Interviewer: How does an antibody grip helices crowded with both positive and negative charges, with a few aromatic rings nearby? Our target is a helicase associated domain-containing protein from Glutamicibacter nicotianae.

Target: MAYRPRQRELDERWSERFEALREFVAESGQFPRYRTYTSETEHSLGIWLHNQHQRRTEGKLAAWRRDALDHEFAGWRGYS

Starting antibody Fv: VH: EVQLQQSGAEIVRSGASVKLSCAASGFRIFLSPIHWVKQRPEQGLEWIGWIIPAMGKTAYAPKFQGKATMTADTSSNTAYLQLSRLTSEDTAVYFCNGQKMSSSPPFEDYWGQGTTLTVSS VL: DVLMTQTPLSLPVSLGDQASISCRSSQSLVSDEGNNYLEWYLQKPGQSPKLLIYKGSNRYSGVPDRFSGSGSGTDFTLKISRVEAEDLGVYYCFQDYTDVATFGGGTKLEIK

Modelled complex:
């Protein structure tokens, strides 16, 4: 199946958010929280991570995205 | 401090194979395409292919199907280009290219320094 | 494969001249969302290529504003408003709209 420009743009945006998560965890030592957040950056990343967790439990998270999160963030599947 | 460091020059006999490397520092290679590009002496740029390690996806130019094999090792943050059944036409400089995704600027574009391959008869 | 045709093959200039380089593709490079998947690169002798323009018209970070890209679909142009010595080298257009990406044949910008 061809790797269309629209899908590539979506994957690039996902990768940007993933990199922002890496930076946040490296700086703060914890996953971002969407309910008890202390900044807009934390809130936005917390919502994003929560959505990845939801999509994973529903079987809708692409395998490569799930594997990327599993590879870089031990315990991300249990954090909410 | 971000860079793509390519392996050193190679002189290899016709008919052999060679594996060239492209090691990234300052960003992770496994989420974005790594491109390989060939340039023969006094010639233009030829696109070989791309690899996206996280997705297990590759694409090759038709000319390089069966000639080139791209792989990556995410634990060492290194991409590889293997060239088989070498001939004098494979004598060239080989470049790798990758991008670091970010929010501002939206990306940073990086090239390795090139690896000179000479195929001797 | 998408064929990328650059003209001219060689472009002799005097310093301070305006230069114009054409790139034509055998198929449209514009997405449904209006993005042109065309890039321009400069390669100076003995160096790796360097990105100048992405998505047809966006200047890459750090590229002087005398460089501009234009065009859409199948016809693209790179302009240099006032050529400087550091601009000499070979210019390539590049498409990655399709899975199989393609470089143009190159345009050598050189002193008259």
């Amino acid at each position: 199946m061809a790797y269309r420009p629209r899908q590539r743009e979506l994957d690039e945006r996902w990768s940007e958010r993933f990199e922002a998560l890496r930076e946040f965890v490296a700086e703060s030592g914890q996953f971002p929280r969407y309910r008890t957040y202390t900044s807009e950056t934390e809130h936005s990343l917390g919502i994003w991570l929560h959505n990845q967790h939801q999509r994973r439990t529903e079987g809708k998270l692409a395998a490569w995205r799930r594997d990327a999160l599993d590879h870089e963030f031990a315990g991300w599947r249990g954090y909410s | 401090e971000v860079q793509l460091q390519q392996s050193g020059a190679e002189i290899v006999r016709s008919g052999a194979s060679v594996k060239l490397s492209c090691a990234a520092s300052g960003f992770r290679i496994f989420l974005s395409p790594i491109h390989w590009v060939k340039q023969r002496p006094e010639q233009g740029l030829e696109w070989i292919g791309w690899i996206i390690p996280a997705m297990g996806k590759t694409a090759y130019a038709p000319k390089f199907q069966g000639k080139a094999t791209m792989t990556a090792d995410t634990s060492s943050n290194t991409a590889y280009l293997q060239l088989s059944r070498l001939t004098s036409e494979d004598t060239a400089v080989y470049f790798c290219n990758g991008q670091k995704m970010s929010s501002s600027p939206p990306f940073e574009d990086y090239w390795g320094q090139g690896t000179t391959l000479t195929v001797s008869s | 494969d998408v064929l990328m045709t650059q003209t001219p093959l060689s472009l002799p200039v005097s310093l301070g001249d305006q230069a114009s380089i054409s790139c034509r593709s055998s198929q449209s490079l514009v997405s449904d969302e209006g993005n042109n998947y065309l890039e321009w690169y400069l390669q100076k002798p003995g160096q790796s290529p360097k990105l100048l323009i992405y998505k047809g018209s966006n200047r890459y970070s750090g590229v002087p504003d005398r460089f501009s890209g234009s065009g859409s679909g199948t016809d693209f142009t790179l302009k240099i408003s006032r050529v400087e010595a550091e601009d000499l080298g070979v210019y390539y257009c590049f498409q990655d709209y399709t899975d199989v990406a393609t470089f143009g044949g190159g345009t050598k910008l050189e002193i008259k």

Designer: By matching charges locally and covering the rings. All structures and effects here are computed, with no binding measured. Numbering is sequential along each chain, and residues marked heavy or light are the antibody's.

Interviewer: What's the likely effect of heavy proline 105 to lysine with light tyrosine 97 to phenylalanine?

Designer: No real change is predicted, so the start remains the current lead. Heavy 105 makes no steady contact either way. Light Phe97 keeps the packing on target Pro5 and the backbone hydrogen bond to Arg8, so the hydroxyl seems dispensable.

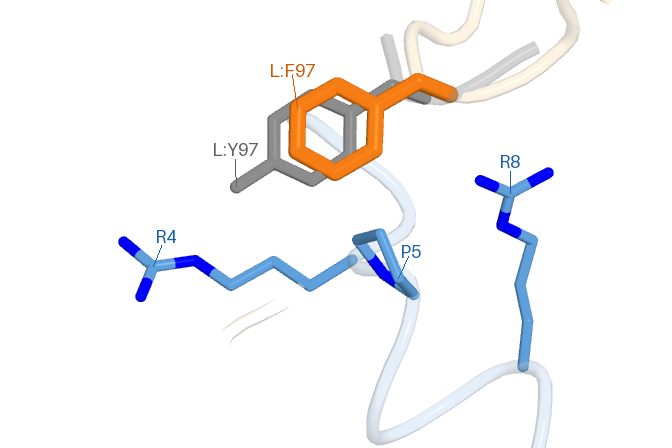
Light tyrosine 97 to phenylalanine by target Arg4, Pro5 and Arg8, with the old side chain gray, the new orange and the target blue. The close-ups each come from a single predicted structure, whose polar contacts are dashed; only those that persist from model to model count as bonds in the text.

Interviewer: Tighter or looser after heavy arginine 28 to lysine, heavy alanine 54 to glycine and light serine 31 to isoleucine?

Designer: Looser, by prediction. Heavy Arg28 originally bridges to target Glu72, while the other two graze target Trp64 and Pro5. The mutant has no reliable placement, leaving the cause open.

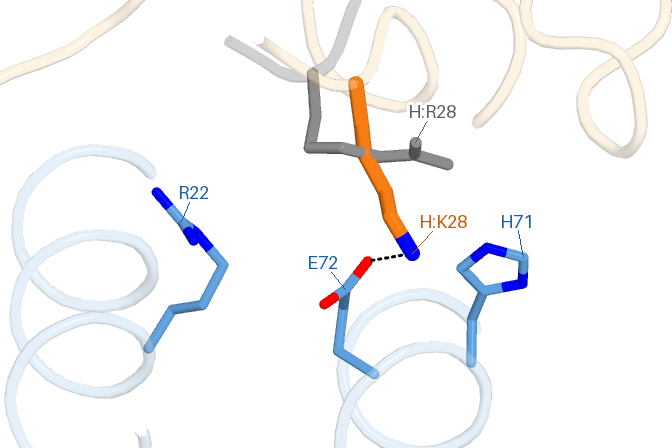
Heavy arginine 28 to lysine near target Arg22 and Glu72.

Interviewer: Is binding enhanced by light aspartate 96 to threonine with light tyrosine 97 to alanine?

Designer: It is predicted to be essentially unaltered. Light Thr96 keeps the backbone bond to target Arg8. Light Ala97 only brushes target Pro5 and Arg8, suggesting the ring matters little here.

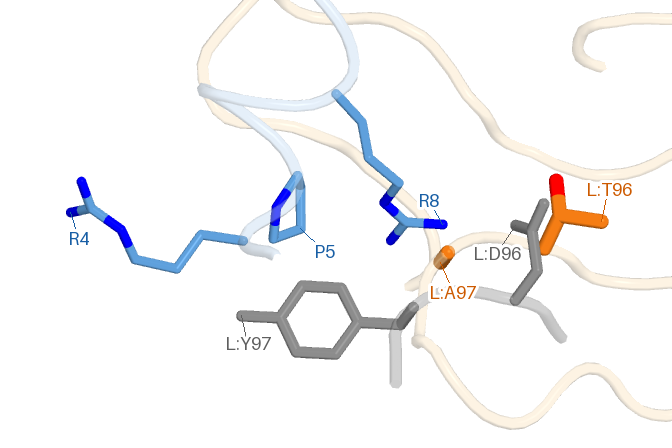
Light aspartate 96 to threonine and tyrosine 97 to alanine beside target Pro5 and Arg8.

Interviewer: How do heavy methionine 55 to phenylalanine and light glutamate 33 to threonine affect the bound state?

Designer: The model destabilises it, and the pose becomes uncertain. A rigid ring may not fit where flexible methionine meets target Tyr3 and Trp64, and threonine cannot keep the salt bridge to target Arg6.

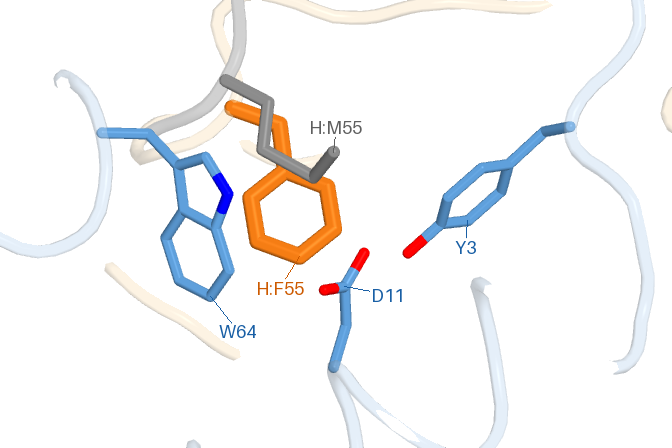
Heavy methionine 55 to phenylalanine near target Tyr3 and Trp64.

Interviewer: Which ranks higher, the current lead or light glutamate 33 to serine with light tyrosine 37 to asparagine?

Designer: The current lead is predicted to bind more strongly; the mutant finds no convincing pose. Besides losing the charge facing target Arg6, it drops a ring that covers target Pro5 and hydrogen-bonds to Glu9.

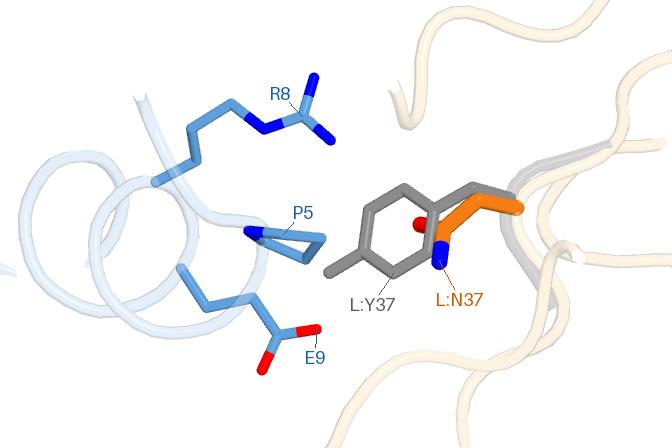
Light tyrosine 37 to asparagine, overlaid on the earlier pose, near target Pro5 and Glu9.

Interviewer: What would you expect from heavy methionine 55 to isoleucine, heavy serine 102 to threonine and light tyrosine 37 to serine?

Designer: Expect weaker binding, with no dependable pose. Serine probably cannot replace tyrosine's reach to target Glu9, though isoleucine could also disturb packing on target Trp64. Heavy Ser102 only skims target Glu16 beforehand.

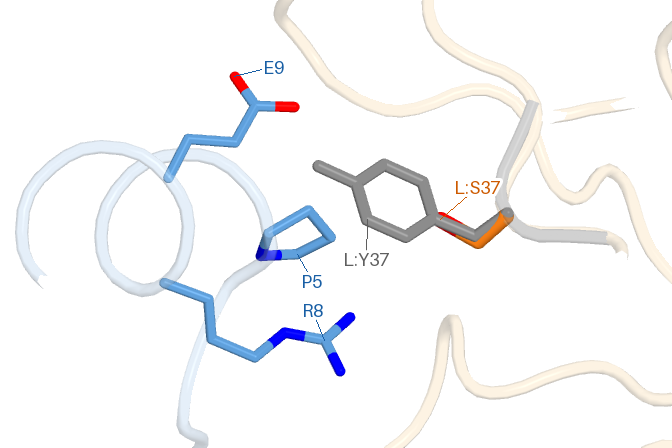
Light tyrosine 37 to serine, overlaid on the earlier pose, near target Pro5 and Glu9.

Interviewer: What's the likely effect of heavy arginine 28 to lysine with heavy phenylalanine 30 to tyrosine?

Designer: A predicted loss, without a trustworthy structure. Heavy Phe30 rests on target Ala68 and Glu72, where a hydroxyl might crowd. Yet both mutants carrying heavy Lys28 fare worse, so either could be responsible.

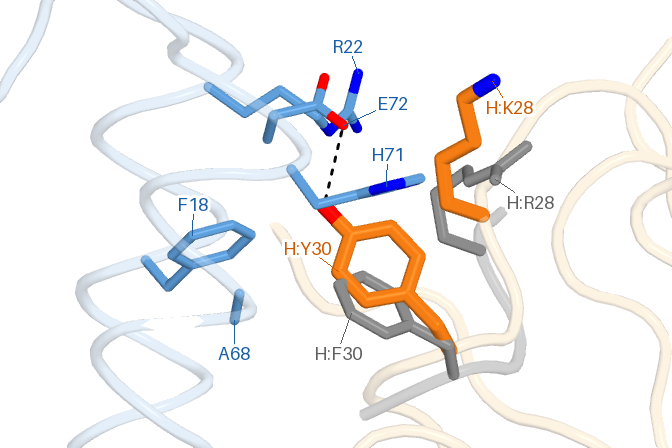
Heavy arginine 28 to lysine and phenylalanine 30 to tyrosine near target Arg22, Ala68 and Glu72.

Interviewer: Tighter or looser after heavy tryptophan 50 to isoleucine and light tyrosine 97 to asparagine?

Designer: Looser in the model, and not reliably docked. Since light 97 tolerates alanine in another mutant, I suspect the loss of tryptophan's broad face against target Tyr3.

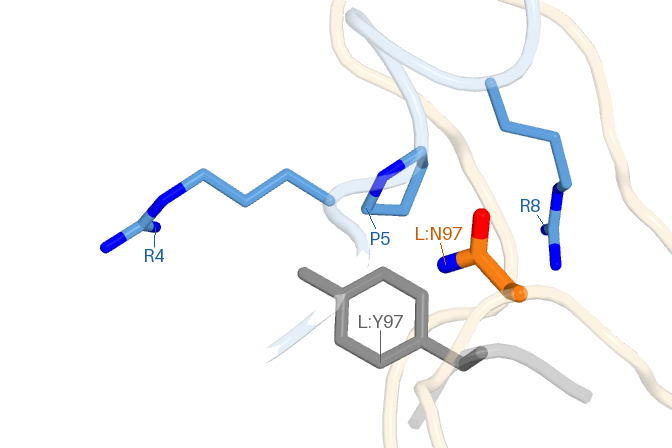
Light tyrosine 97 to asparagine beside target Pro5 and Arg8.

Interviewer: Is binding enhanced by heavy arginine 28 to leucine with light threonine 98 to aspartate?

Designer: Yes, greatly, by prediction, and this becomes the current lead. Heavy Leu28 gives up the salt bridge but packs on target Arg22 and Glu72. Light 98, previously without steady contact, now pairs with target Arg4. Light Lys55 also bridges to target Glu9, which loses its bond to light Asn35 but escapes light Glu33's like charge. Better charge matching may explain the gain.

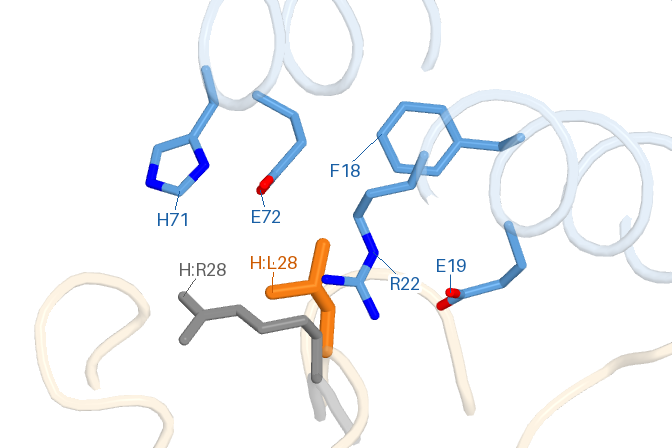
Heavy arginine 28 to leucine by target Arg22 and Glu72.

Interviewer: How is the bound state affected by light valine 30 to leucine, tyrosine 37 to phenylalanine and aspartate 98 to threonine?

Designer: It is predicted to be destabilised. Light Phe37 still packs but cannot hydrogen-bond to target Glu9, and the salt bridges to target Arg4 and Glu9 disappear. Light 30 stays out of contact, so the polar losses seem likelier causes.

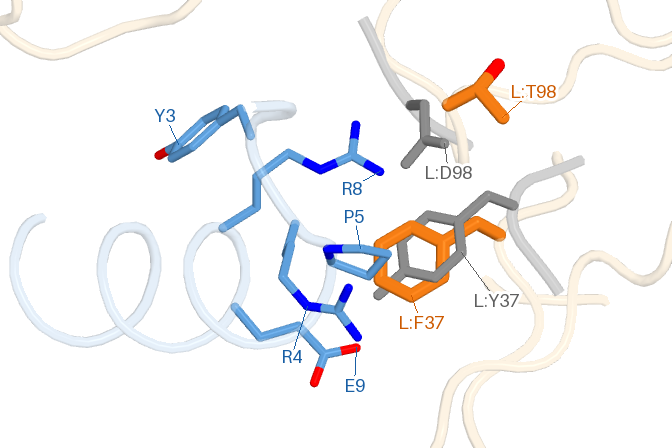
Light tyrosine 37 to phenylalanine and aspartate 98 to threonine near target Arg4, Arg8 and Glu9.

Interviewer: Rank heavy leucine 31 to phenylalanine plus light aspartate 96 to asparagine against the current lead.

Designer: The current lead is far stronger in the prediction, and the mutant's placement is uncertain. Light 96 bonds to target Arg8 through backbone and earlier accepts threonine, so excess bulk against target Phe18 is my guess.

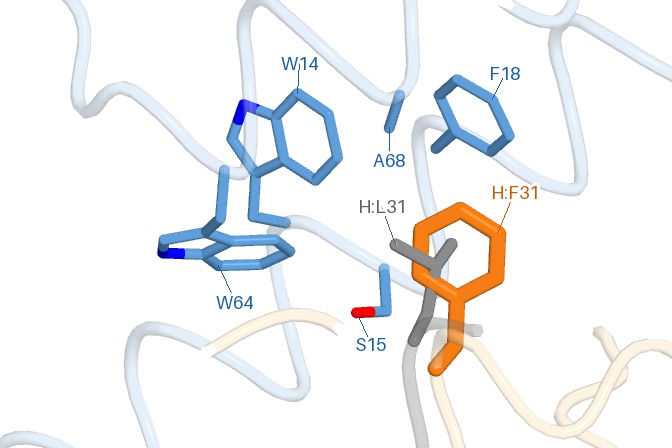
Heavy leucine 31 to phenylalanine near target Phe18 and Trp64.

Interviewer: What would you expect from heavy leucine 28 to arginine, serine 102 to threonine and proline 105 to lysine?

Designer: Expect weaker binding. Heavy Arg28 just grazes target Arg22, without bridging to Glu72. Heavy 102 and 105 contribute little contact, but their loop seems to shift: heavy Ser103 gains a bond to target Glu23, while heavy Met101 leaves target Glu12, Ser15 and Glu16.

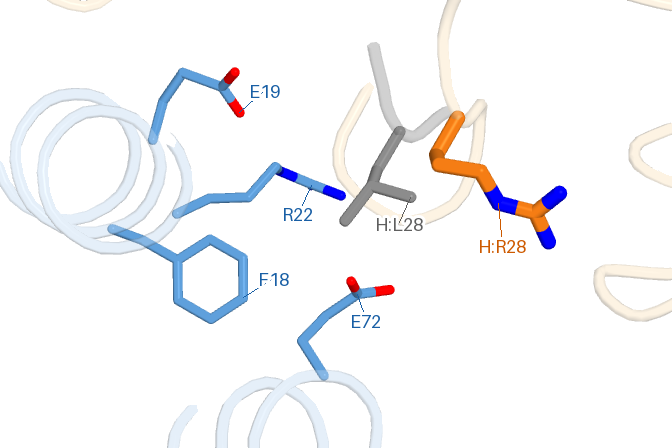
Heavy leucine 28 to arginine near target Arg22 and Glu72.

Interviewer: What's the likely effect of heavy phenylalanine 30 to valine, heavy alanine 54 to methionine and light aspartate 99 to tyrosine?

Designer: A large predicted loss, with no settled pose. Valine may fall short of target Ala68, methionine may crowd target Trp64, and tyrosine may forfeit aspartate's bond to the target Tyr3 backbone.

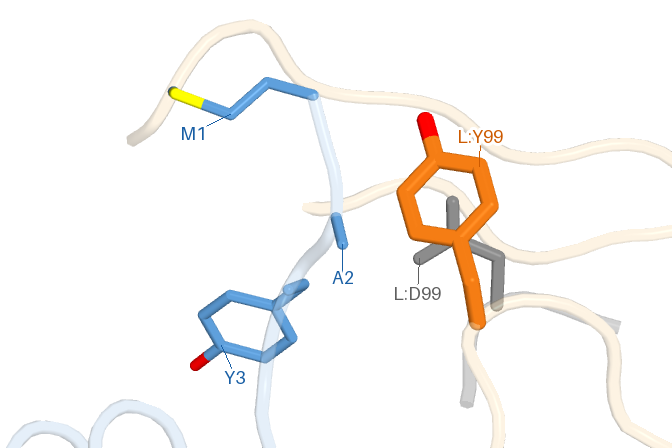
Light aspartate 99 to tyrosine by target Ala2 and Tyr3.

Interviewer: Tighter or looser after heavy leucine 28 to arginine, proline 33 to methionine and glutamine 99 to arginine?

Designer: Tighter, as modelled, making this the current lead. Here heavy Arg28 does bridge to target Glu72, despite the like charge of nearby Arg22. Heavy Met33 newly brushes target Tyr3 and Arg8, while heavy Arg99 makes no steady contact. Heavy Lys57 gains packing on target Tyr3, and heavy Ser103 bonds to target Glu16. Arginine's value at heavy 28 apparently depends on the accompanying substitutions.

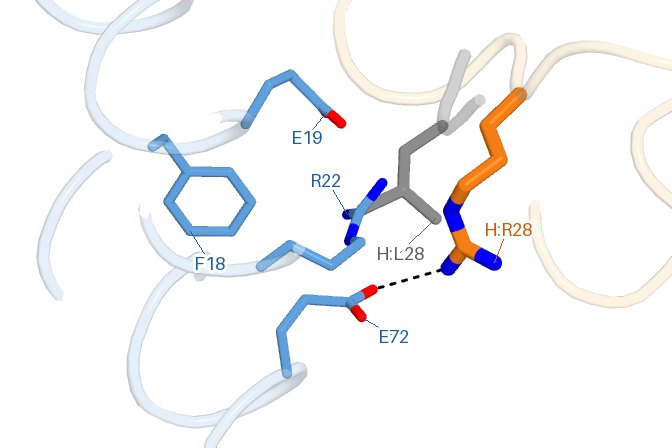
Heavy leucine 28 to arginine beside target Arg22 and Glu72.

Interviewer: Is binding enhanced by heavy isoleucine 52 to phenylalanine, lysine 57 to tryptophan and serine 102 to tyrosine?

Designer: No, it is predicted to be sharply diminished, with no credible pose. The first two already pack on target Tyr3, and the serine skims target Glu12 and Glu16. Three added rings may overfill the interface.

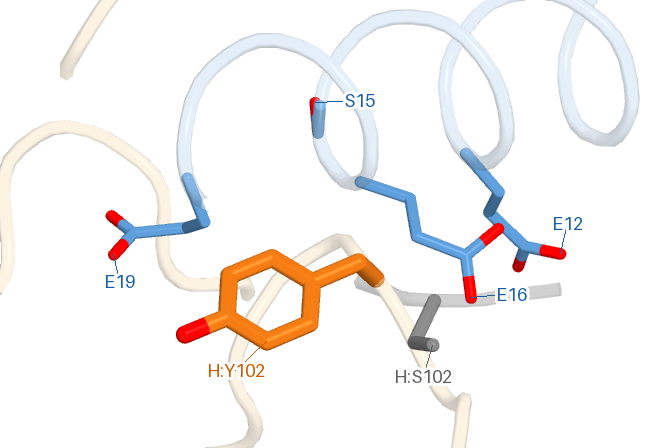
Heavy serine 102 to tyrosine near target Glu12 and Glu16.

Interviewer: Which design comes out best?

Designer: The one carrying heavy Met33, heavy Arg99 and light Asp98, with heavy Arg28 restored. Its interface is confidently modelled, and its predicted binding far exceeds the start's.

Final design: VH: EVQLQQSGAEIVRSGASVKLSCAASGFRIFLSMIHWVKQRPEQGLEWIGWIIPAMGKTAYAPKFQGKATMTADTSSNTAYLQLSRLTSEDTAVYFCNGRKMSSSPPFEDYWGQGTTLTVSS VL: DVLMTQTPLSLPVSLGDQASISCRSSQSLVSDEGNNYLEWYLQKPGQSPKLLIYKGSNRYSGVPDRFSGSGSGTDFTLKISRVEAEDLGVYYCFQDYDDVATFGGGTKLEIK

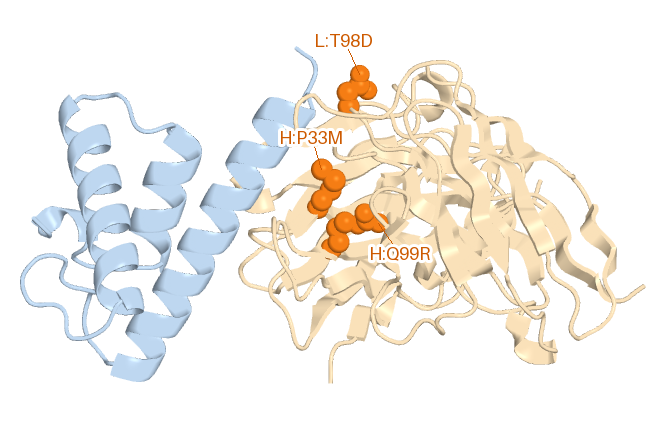
The final complex, target pale blue and antibody pale orange, with side chains differing from the start as orange spheres.

Interviewer: So what does this target want?

Designer: The predictions favor nonpolar packing around target Tyr3, Phe18, Trp64 and Ala68, from heavy Phe30, Leu31, Trp50, Ile52, Ala54 and Met55. They favor polar partners elsewhere: light Tyr37 for target Glu9, light Asp99 for the target Tyr3 backbone, and heavy Arg28 for target Glu72, though leucine can serve there. Light Asp98 accompanies the largest gain, although its bridge to target Arg4 is not among the final contacts. Light 97 looks tolerant. Avoid enlarging side chains against the target's rings or stripping partners from its charges, remembering that these substitutions are only ever assessed in combination.